Minibinder variants against a Planctomycetota 4-hydroxybenzoyl-CoA thioesterase

The site on this target, a 4-hydroxybenzoyl-CoA thioesterase from Planctomycetota, is a mostly helical surface where tryptophan and leucine lie among charged and polar side chains. The chemical problem is to cover the nonpolar groups without stripping water from nearby charges and leaving them unpaired. The starting design, a 64-residue minibinder, meets this surface with its first helix and third strand.

Target sequence: MSCTFKTTRRVEFHETDMAGIVHFANFYKYMEQAEHEYFRSLGLTIVDKQADGSIIGWPRVSAQCSFESPAYYGDLLEIRLNIERIGVKSLTMEYDLWRGKTKIARGRMKTVCCQFTHGSPMQSIAIPEWMLLKFEASMDQAE

Starting binder sequence: GTLAVVLTRKGTEVTVTAKGSFRTDEEEKAGLLAVAAIVRALRANPGIKRVKILLDFRREPAHQ

Predicted complex (target, then binder):
């Protein structure tokens, strides 16, 4: 099954309760890890300082996750990231988390491309064409 | 830096294969923008139904 990007994460003890089950809040951290790793794989960061001193950032505007099966201490989770939609100013990403053939969770996050210049509030901007090309190419090369 | 772009067409699909070697972020952005302009022109052509993009951009080693 193809996806834009995938990575893995081993569940650590501090992420689990007394029964060894991952606390639900940690799934948002797993998805954030996958997002950051995806950006890095493209030579991007989620806080990108430009030559003119301005900063391009990607604040999240929504996040949700549904939980299908428990994940346990010591599980190796495969986190699959797909770009669901590229908007003019936003990215919507879907995450599917698996342990082997067992579906663990599905998440969805929307982020907005924002820029701030020295002395001004952050404003949403259209995704720069050079970034857009990287996102589109990664989708065309997906495995 | 260098940038080479090859266009291959199969029916109504064009594949844009772009290979680049760049020394700085600014050179890479310029290369990406040049490729983006080609893709935009192809997408404006009604005979082309799909444009597929393959990028192979790398950073040149430093000589310091």
């Amino acid at each position: 099954m193809s996806c834009t990007f995938k990575t893995t994460r081993r569940v650590e003890f501090h992420e689990t309760d007394m029964a060894g089950i991952v606390h639900f809040a940690n799934f948002y951290k797993y998805m954030e890890q996958a997002e950051h790793e995806y950006f890095r794989s493209l030579g991007l960061t989620i806080v990108d300082k430009q030559a003119d001193g301005s900063i391009i950032g990607w604040p999240r505007v929504s996040a949700q996750c549904s939980f299908e099966s428990p994940a346990y201490y010591g599980d190796l989770l495969e986190i699959r990231l797909n770009i669901e939609r590229i908007g003019v100013k936003s990215l919507t990403m879907e995450y599917d988390l698996w342990r082997g053939k067992t579906k663990i969770a599905r998440g969805r996050m929307k982020t907005v491309c924002c820029q701030f210049t020295h002395g001004s509030p952050m404003q949403s901007i259209a995704i720069p064409e050079w970034m857009l090309l990287k996102f589109e190419a990664s989708m065309d090369q997906a495995e | 830096g260098t940038l080479a772009v090859v266009l291959t067409r199969k029916g109504t699909e064009v594949t844009v294969t772009a290979k680049g070697s760049f020394r700085t972020d600014e050179e890479e952005k310029a290369g990406l923008l040049a490729v983006a302009a080609i893709v935009r022109a192809l997408r404006a052509n009604p005979g082309i139904k799909r444009v597929k993009i393959l990028l192979d951009f790398r950073r040149e080693p430093a000589h310091q």

The structures and the effects of all mutations are predicted by computation, not measured. Every mutation is in the binder, and each variant is built on and compared with the reference, the best design so far.

1. K29Y replaces a helix lysine that hydrogen-bonds to target Q50 and rests against target W130. Predicted binding gets much worse, and the starting design remains the reference. The variant cannot be placed reliably on the target, so its contacts are unknown. A rigid, neutral ring may be a poor substitute for a flexible chain with a charged tip.

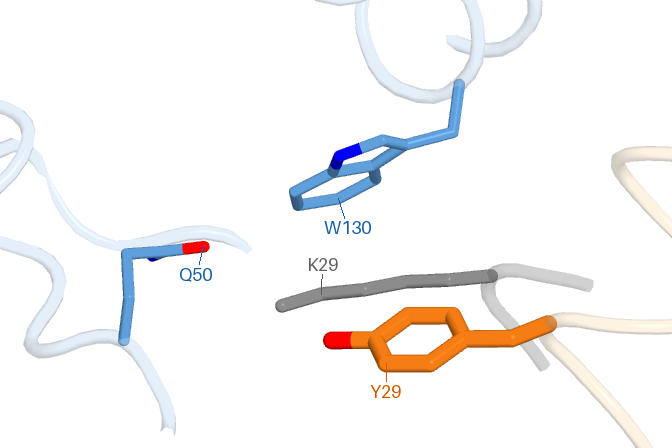
K29Y near target Q50 and W130, with the old side chain gray, the new one orange and target residues blue. Here and below, any dashes link polar atoms that lie close in one sampled model; some don't hold up in repeat predictions, and the text doesn't count them.

2. R40Y changes a helix arginine that forms a salt bridge with target E129, and R50N changes a strand arginine that grazes target D140. With both, the binder's modelled hold loosens sharply, and neither is kept. No dependable binding geometry emerges. Loss of the salt bridge is a plausible cause, though this variant alone cannot separate the mutations.

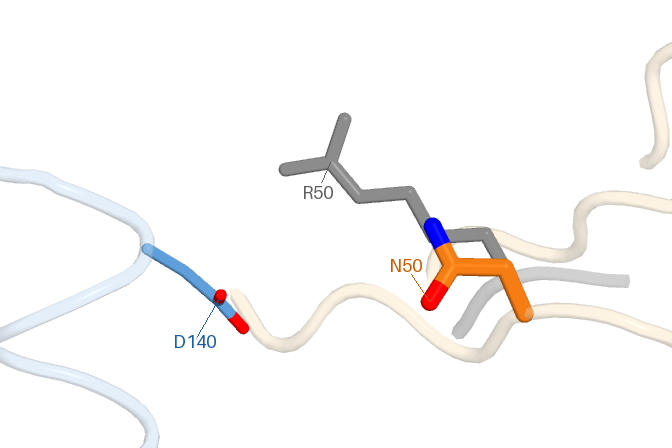
R50N beside target D140.

3. L33Q puts an amide in place of a helix leucine lying against target W130. Following this mutation, the complex shows impaired predicted binding, and the leucine stays. The binder's placement is uncertain, but polar glutamine probably covers the tryptophan ring less favorably than a hydrocarbon does.

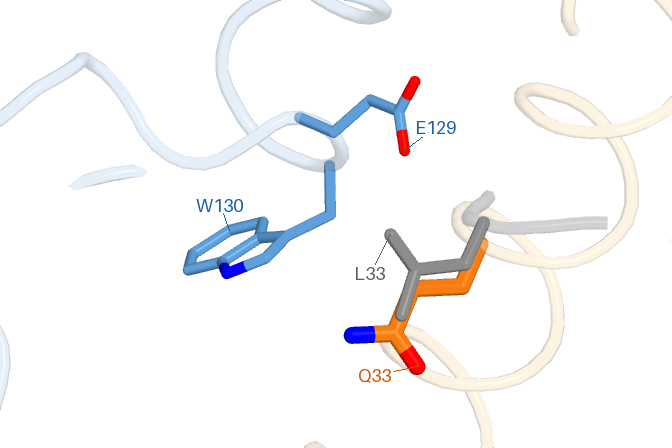
L33Q near target E129 and W130.

4. A36Y enlarges a helix alanine that touches target E129. Computed binding gets worse, so the reference is unchanged. The prediction settles on no clear arrangement. One reading is that the interface, as it stands, cannot accommodate the ring.

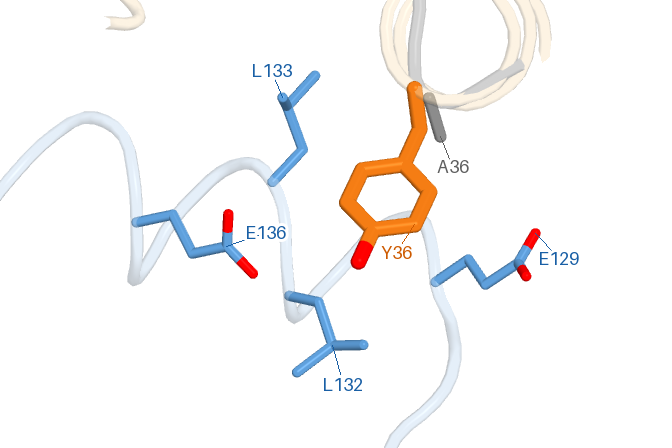
A36Y with target E129, L132, L133 and E136.

5. R50N now comes alone, replacing the strand arginine at the fringe of target D140. The predicted hold is essentially unchanged, and the mutation is not adopted. Binder N50 makes no lasting contact, and binder K29 loses its hydrogen bond to target Q50, apparently at little cost. This points to R40Y as the likely source of the loss in variant 2.

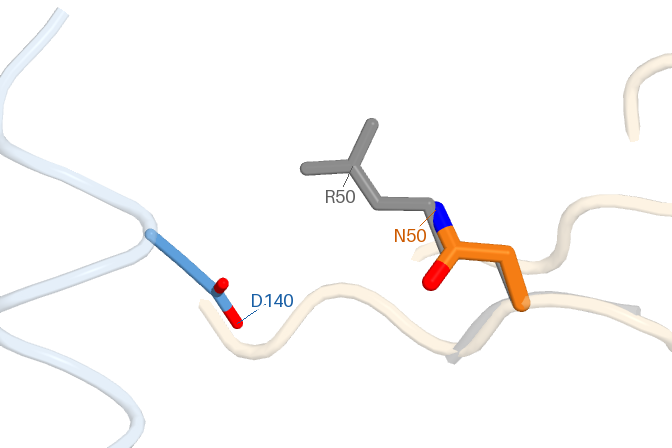
R50N and target D140.

6. L32V shortens a helix leucine touching target W130, L133 and K134. I53K replaces a strand isoleucine that contacts target L133 and A137 and makes a backbone hydrogen bond to target D140. Following the pair, the modelled complex shows severely impaired binding, and both are dropped. There is no trustworthy structure to inspect. Burying a charge could be costly, as could putting β-branched valine in a helix.

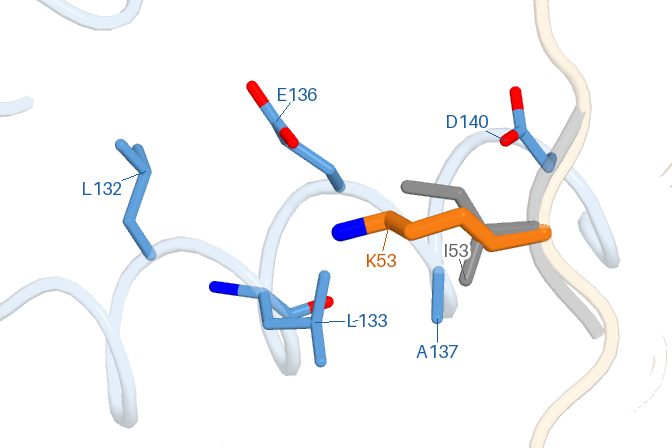
I53K, overlaid on the earlier design's pose, with target L132, L133, E136, A137 and D140.

7. E28D shortens the helix glutamate paired with target K134, while L32A trims the leucine against target W130, L133 and K134. Predicted binding gets better, and this variant becomes the reference. Binder D28 keeps the salt bridge, and A32 touches only target W130. Elsewhere, binder K29 gains a salt bridge to target D48, and binder L55 reaches target K134. The smaller side chains may let the partners settle closer, though neither mutation can be credited alone.

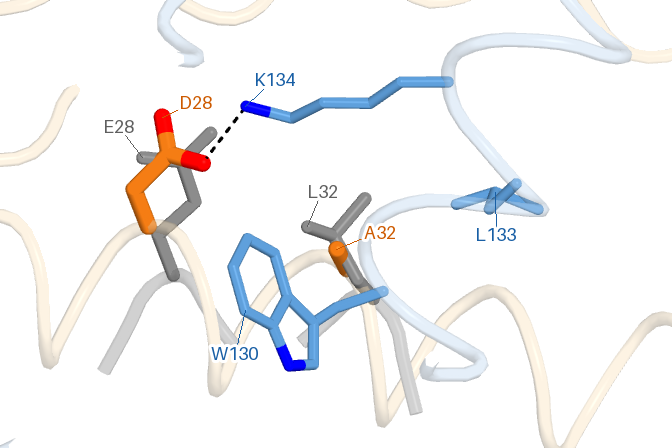
E28D and L32A with target W130, L133 and K134.

8. K52I replaces a strand lysine that leans on target D140. With isoleucine, the computed hold tightens, and the mutation joins the reference. The new side chain touches the same residue, so the contacts do not explain the gain. Isoleucine's preference for β-strands may contribute.

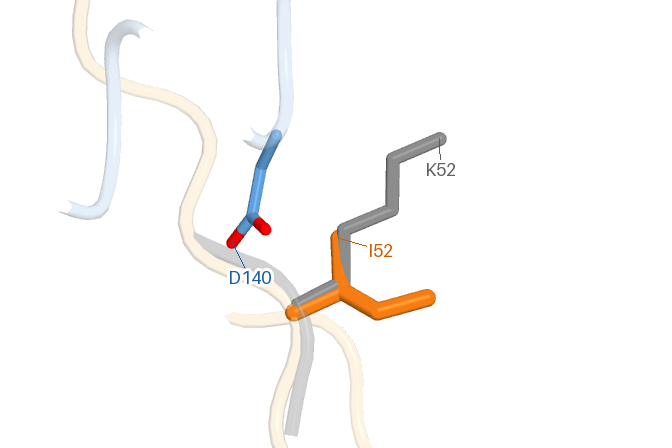
K52I beside target D140.

9. A36Y returns on the current reference, where the alanine touches target L133. Following the mutation, the complex shows improved predicted binding, and the tyrosine is carried forward. It spreads over target E129, L132, L133 and E136 and hydrogen-bonds to E136. Binder L33 also gains contact with target E129, and binder F57 with target K134. The same mutation was unfavorable in variant 4, so the intervening changes have probably shifted the fit to admit the ring.

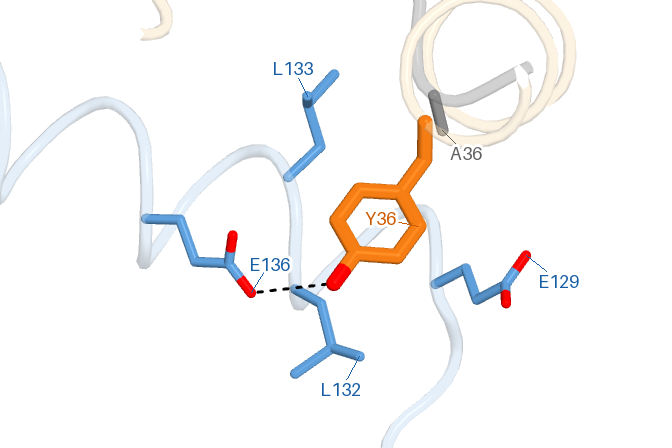
A36Y among target E129, L132, L133 and E136.

10. K29F removes the helix lysine that now pairs with target D48 while lying along target W130. Modelled binding gets far worse, and the reference stands. No reliable complex is predicted. Both aromatic replacements have now fared badly, suggesting that this position needs lysine's charge, its flexibility or both.

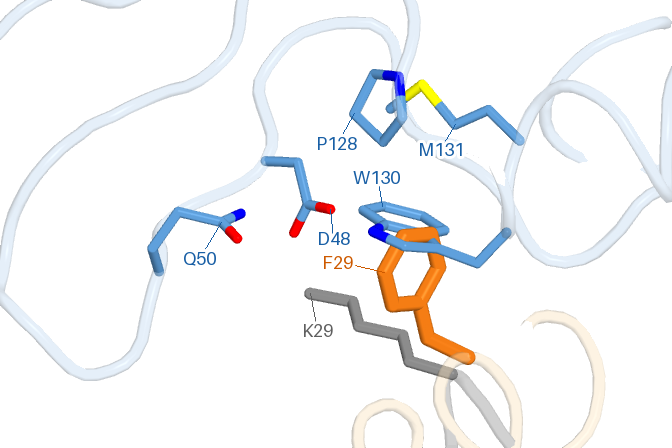
K29F, overlaid on the earlier design's pose, with target D48, Q50, P128, W130 and M131.

11. R43N replaces the helix arginine that forms a salt bridge with target E136. With asparagine, the predicted hold loosens greatly, so the arginine stays. The binder's position is unresolved, but a short, neutral amide presumably cannot replace the long reach and charge of arginine.

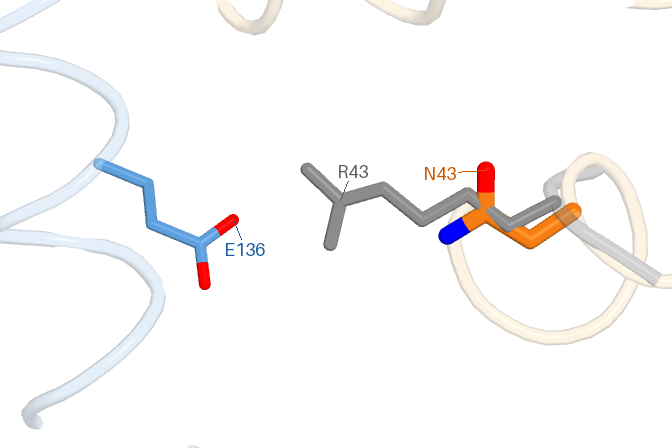
R43N, overlaid on the earlier design's pose, with target E136.

12. R40K exchanges the helix arginine that contacts and pairs with target E129, and I52F replaces the strand isoleucine against target D140. Following these mutations, the complex shows improved computed binding and becomes the reference. Binder K40 preserves both the contact and the salt bridge, while F52 only brushes target D140. The contacts offer no clear reason for the gain, and either mutation could be responsible.

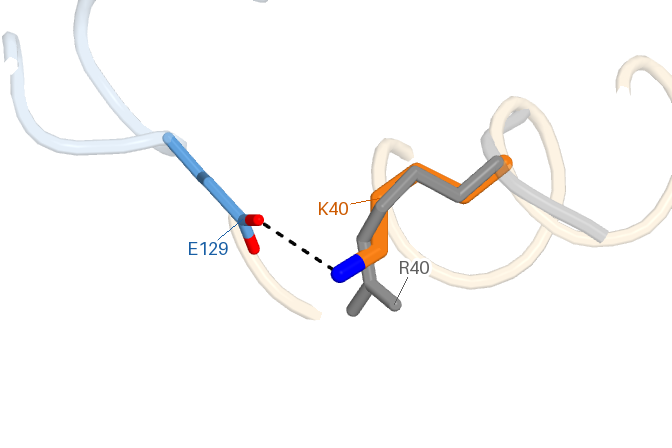
R40K beside target E129.

13. K40F and R43M replace the helix residues paired with target E129 and E136, respectively. Predicted binding gets much worse, and both are discarded. The variant has no well-defined placement. Nonpolar side chains probably leave the glutamates without partners, in line with variants 2 and 11, although each mutation's share is unknown.

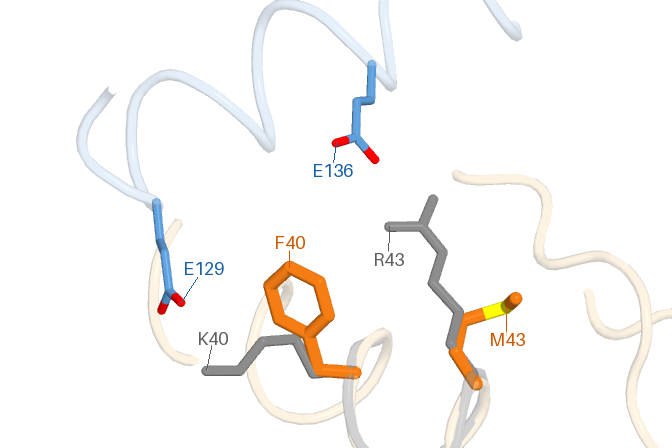
K40F and R43M, overlaid on the earlier design's pose, with target E129 and E136.

14. A32F puts a large ring where the helix alanine meets target W130. With it, the modelled hold loosens drastically, and the alanine is retained. The new contacts cannot be read with confidence. Crowding is the likely cause, consistent with the idea that a small residue here allows a close approach.

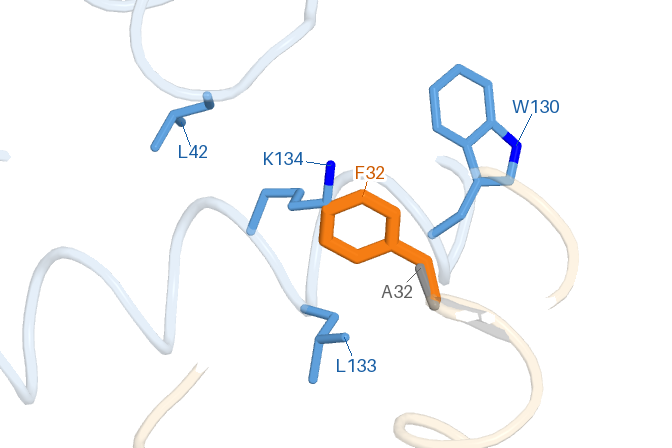
A32F, overlaid on the earlier design's pose, with target L42, W130, L133 and K134.

15. D28M replaces the helix aspartate paired with target K134. Following the mutation, predicted binding is heavily impaired, and the reference is kept. No convincing bound arrangement appears. Methionine cannot form a salt bridge, so the missing negative charge probably accounts for much of the loss.

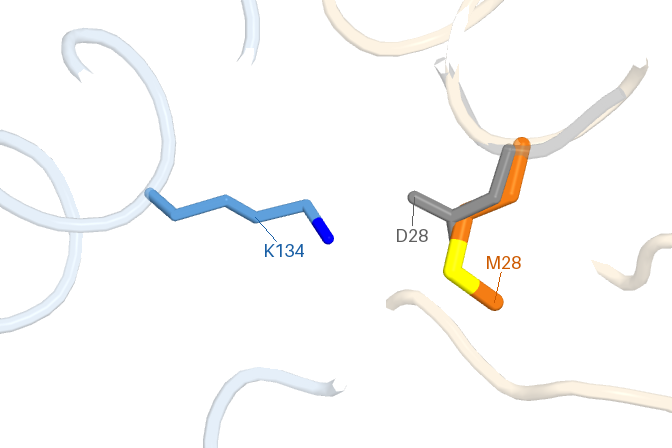
D28M, overlaid on the earlier design's pose, with target K134.

16. V35T adds polarity at a helix valine touching target L133, and Y36A removes the ring spanning target E129, L132, L133 and E136. Computed binding gets worse, and neither is adopted. Both new residues touch target L133, but the tyrosine's other contacts and hydrogen bond disappear, and binder L33 and K40 no longer nestle against target E129. The reduced coverage may explain the result, though the mutations are not separated here.

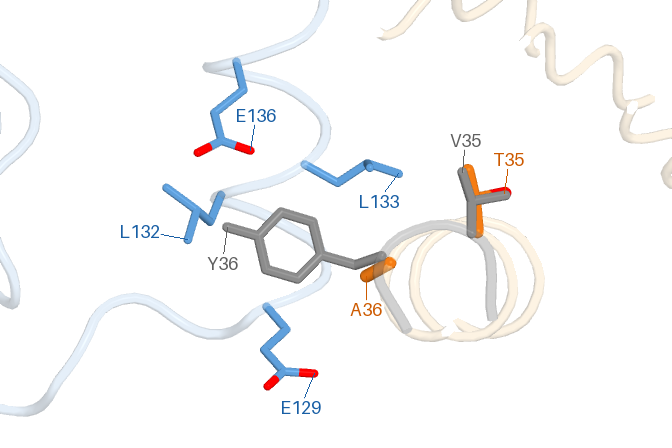
V35T and Y36A with target E129, L132, L133 and E136.

17. D28E restores the original glutamate in place of the aspartate paired with target K134. With the longer acid, the predicted hold loosens, so the aspartate stays. The salt bridge survives, while binder F57 shifts from target K134 to L133. Since the charge is the same, side-chain length seems to matter, perhaps by setting how the binder sits.

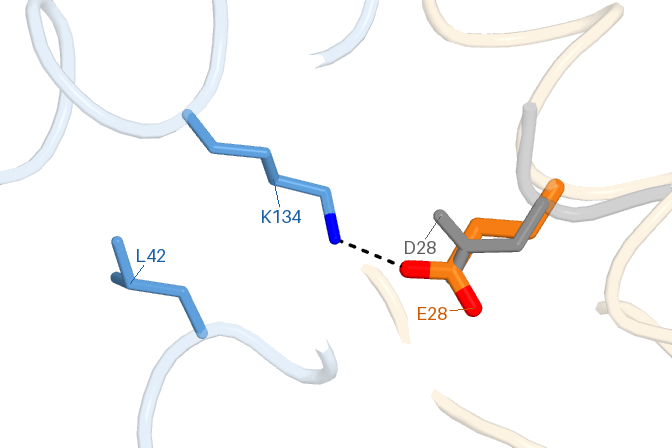
D28E with target L42 and K134.

18. Y36A alone removes the tyrosine that covers target E129, L132, L133 and E136 and hydrogen-bonds to the last. Following this mutation, the modelled complex shows greatly impaired binding, and the tyrosine is retained. The alanine touches only target L133, and binder L33 and K40 again lose their close fit against target E129. The ring therefore appears to support its neighbors' contacts as well as its own. The contacts do not explain why the loss is milder when V35T is also present.

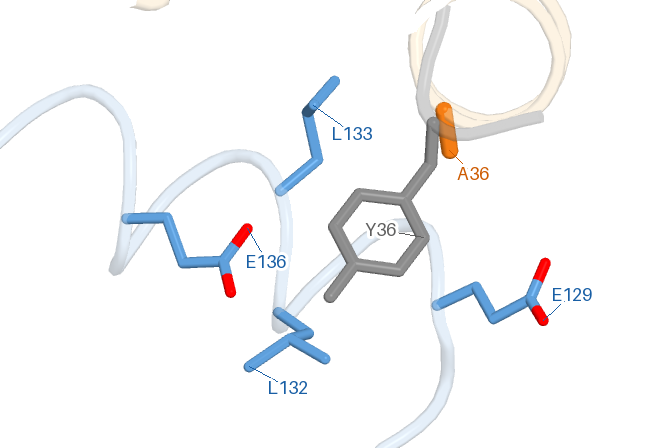
Y36A with target E129, L132, L133 and E136.

19. L33I swaps the helix leucine touching target E129 and W130 for its isomer. Predicted binding stays about where it was, and the reference is unchanged. Isoleucine keeps the contact with target W130 but not with E129. Taken with L33Q, this suggests that nonpolar cover for the tryptophan matters more than exact shape.

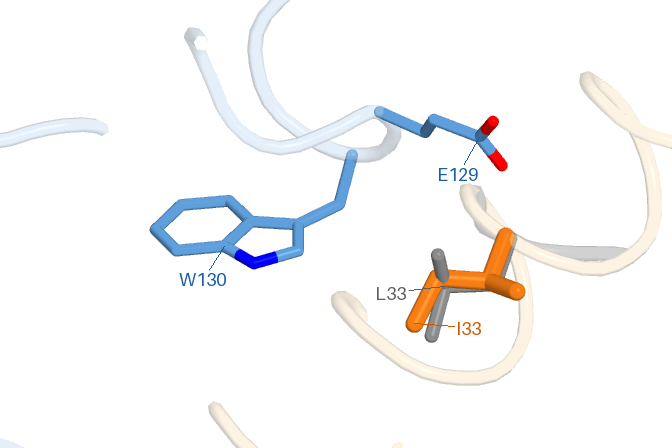
L33I near target E129 and W130.

The best design overall is variant 12, which differs from the start by E28D, L32A, A36Y, R40K and K52F. It is predicted to bind far better than the starting design, and its interface is modelled with confidence.

Final binder sequence: GTLAVVLTRKGTEVTVTAKGSFRTDEEDKAGALAVYAIVKALRANPGIKRVFILLDFRREPAHQ

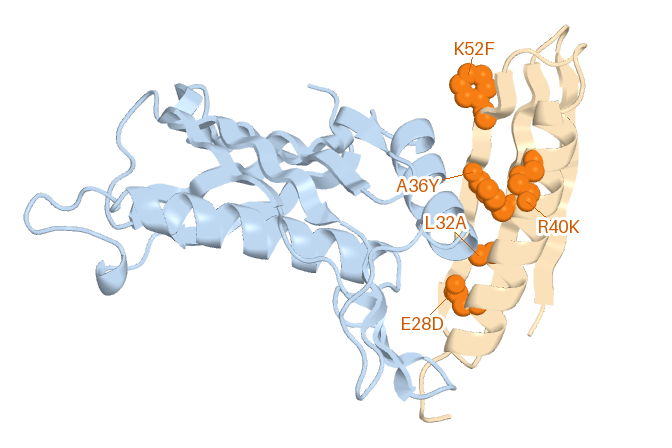
The whole final complex, with the target pale blue, the binder pale orange and side chains that differ from the start as orange spheres.

The predictions favor a binder helix that covers target W130 and L133 and pairs with the charges around them. In the center, that means a small alanine at binder position 32, leucine or isoleucine at 33, and tyrosine at 36, with V35 alongside. The tyrosine helps only after the changes at 28, 32 and 52, so its value depends on the surrounding fit. Around this center, the favored residues are a short acid at 28 for target K134, lysine at 29 for target D48, lysine or arginine at 40 for target E129, and arginine at 43 for target E136.

On the binder strand, nonpolar I53, L55 and F57 together cover target L133, K134 and A137, and L54 touches target Q141. Backbone hydrogen bonds link binder I53 and L55 to target D140 and Q141, and position 52 fares better with a hydrophobic residue than with lysine. The predictions argue against neutral replacements for the salt-bridging residues, bulk at 32, a polar amide at 33 and removal of the tyrosine once it fits. Less certainly, they also disfavor a charge at 53.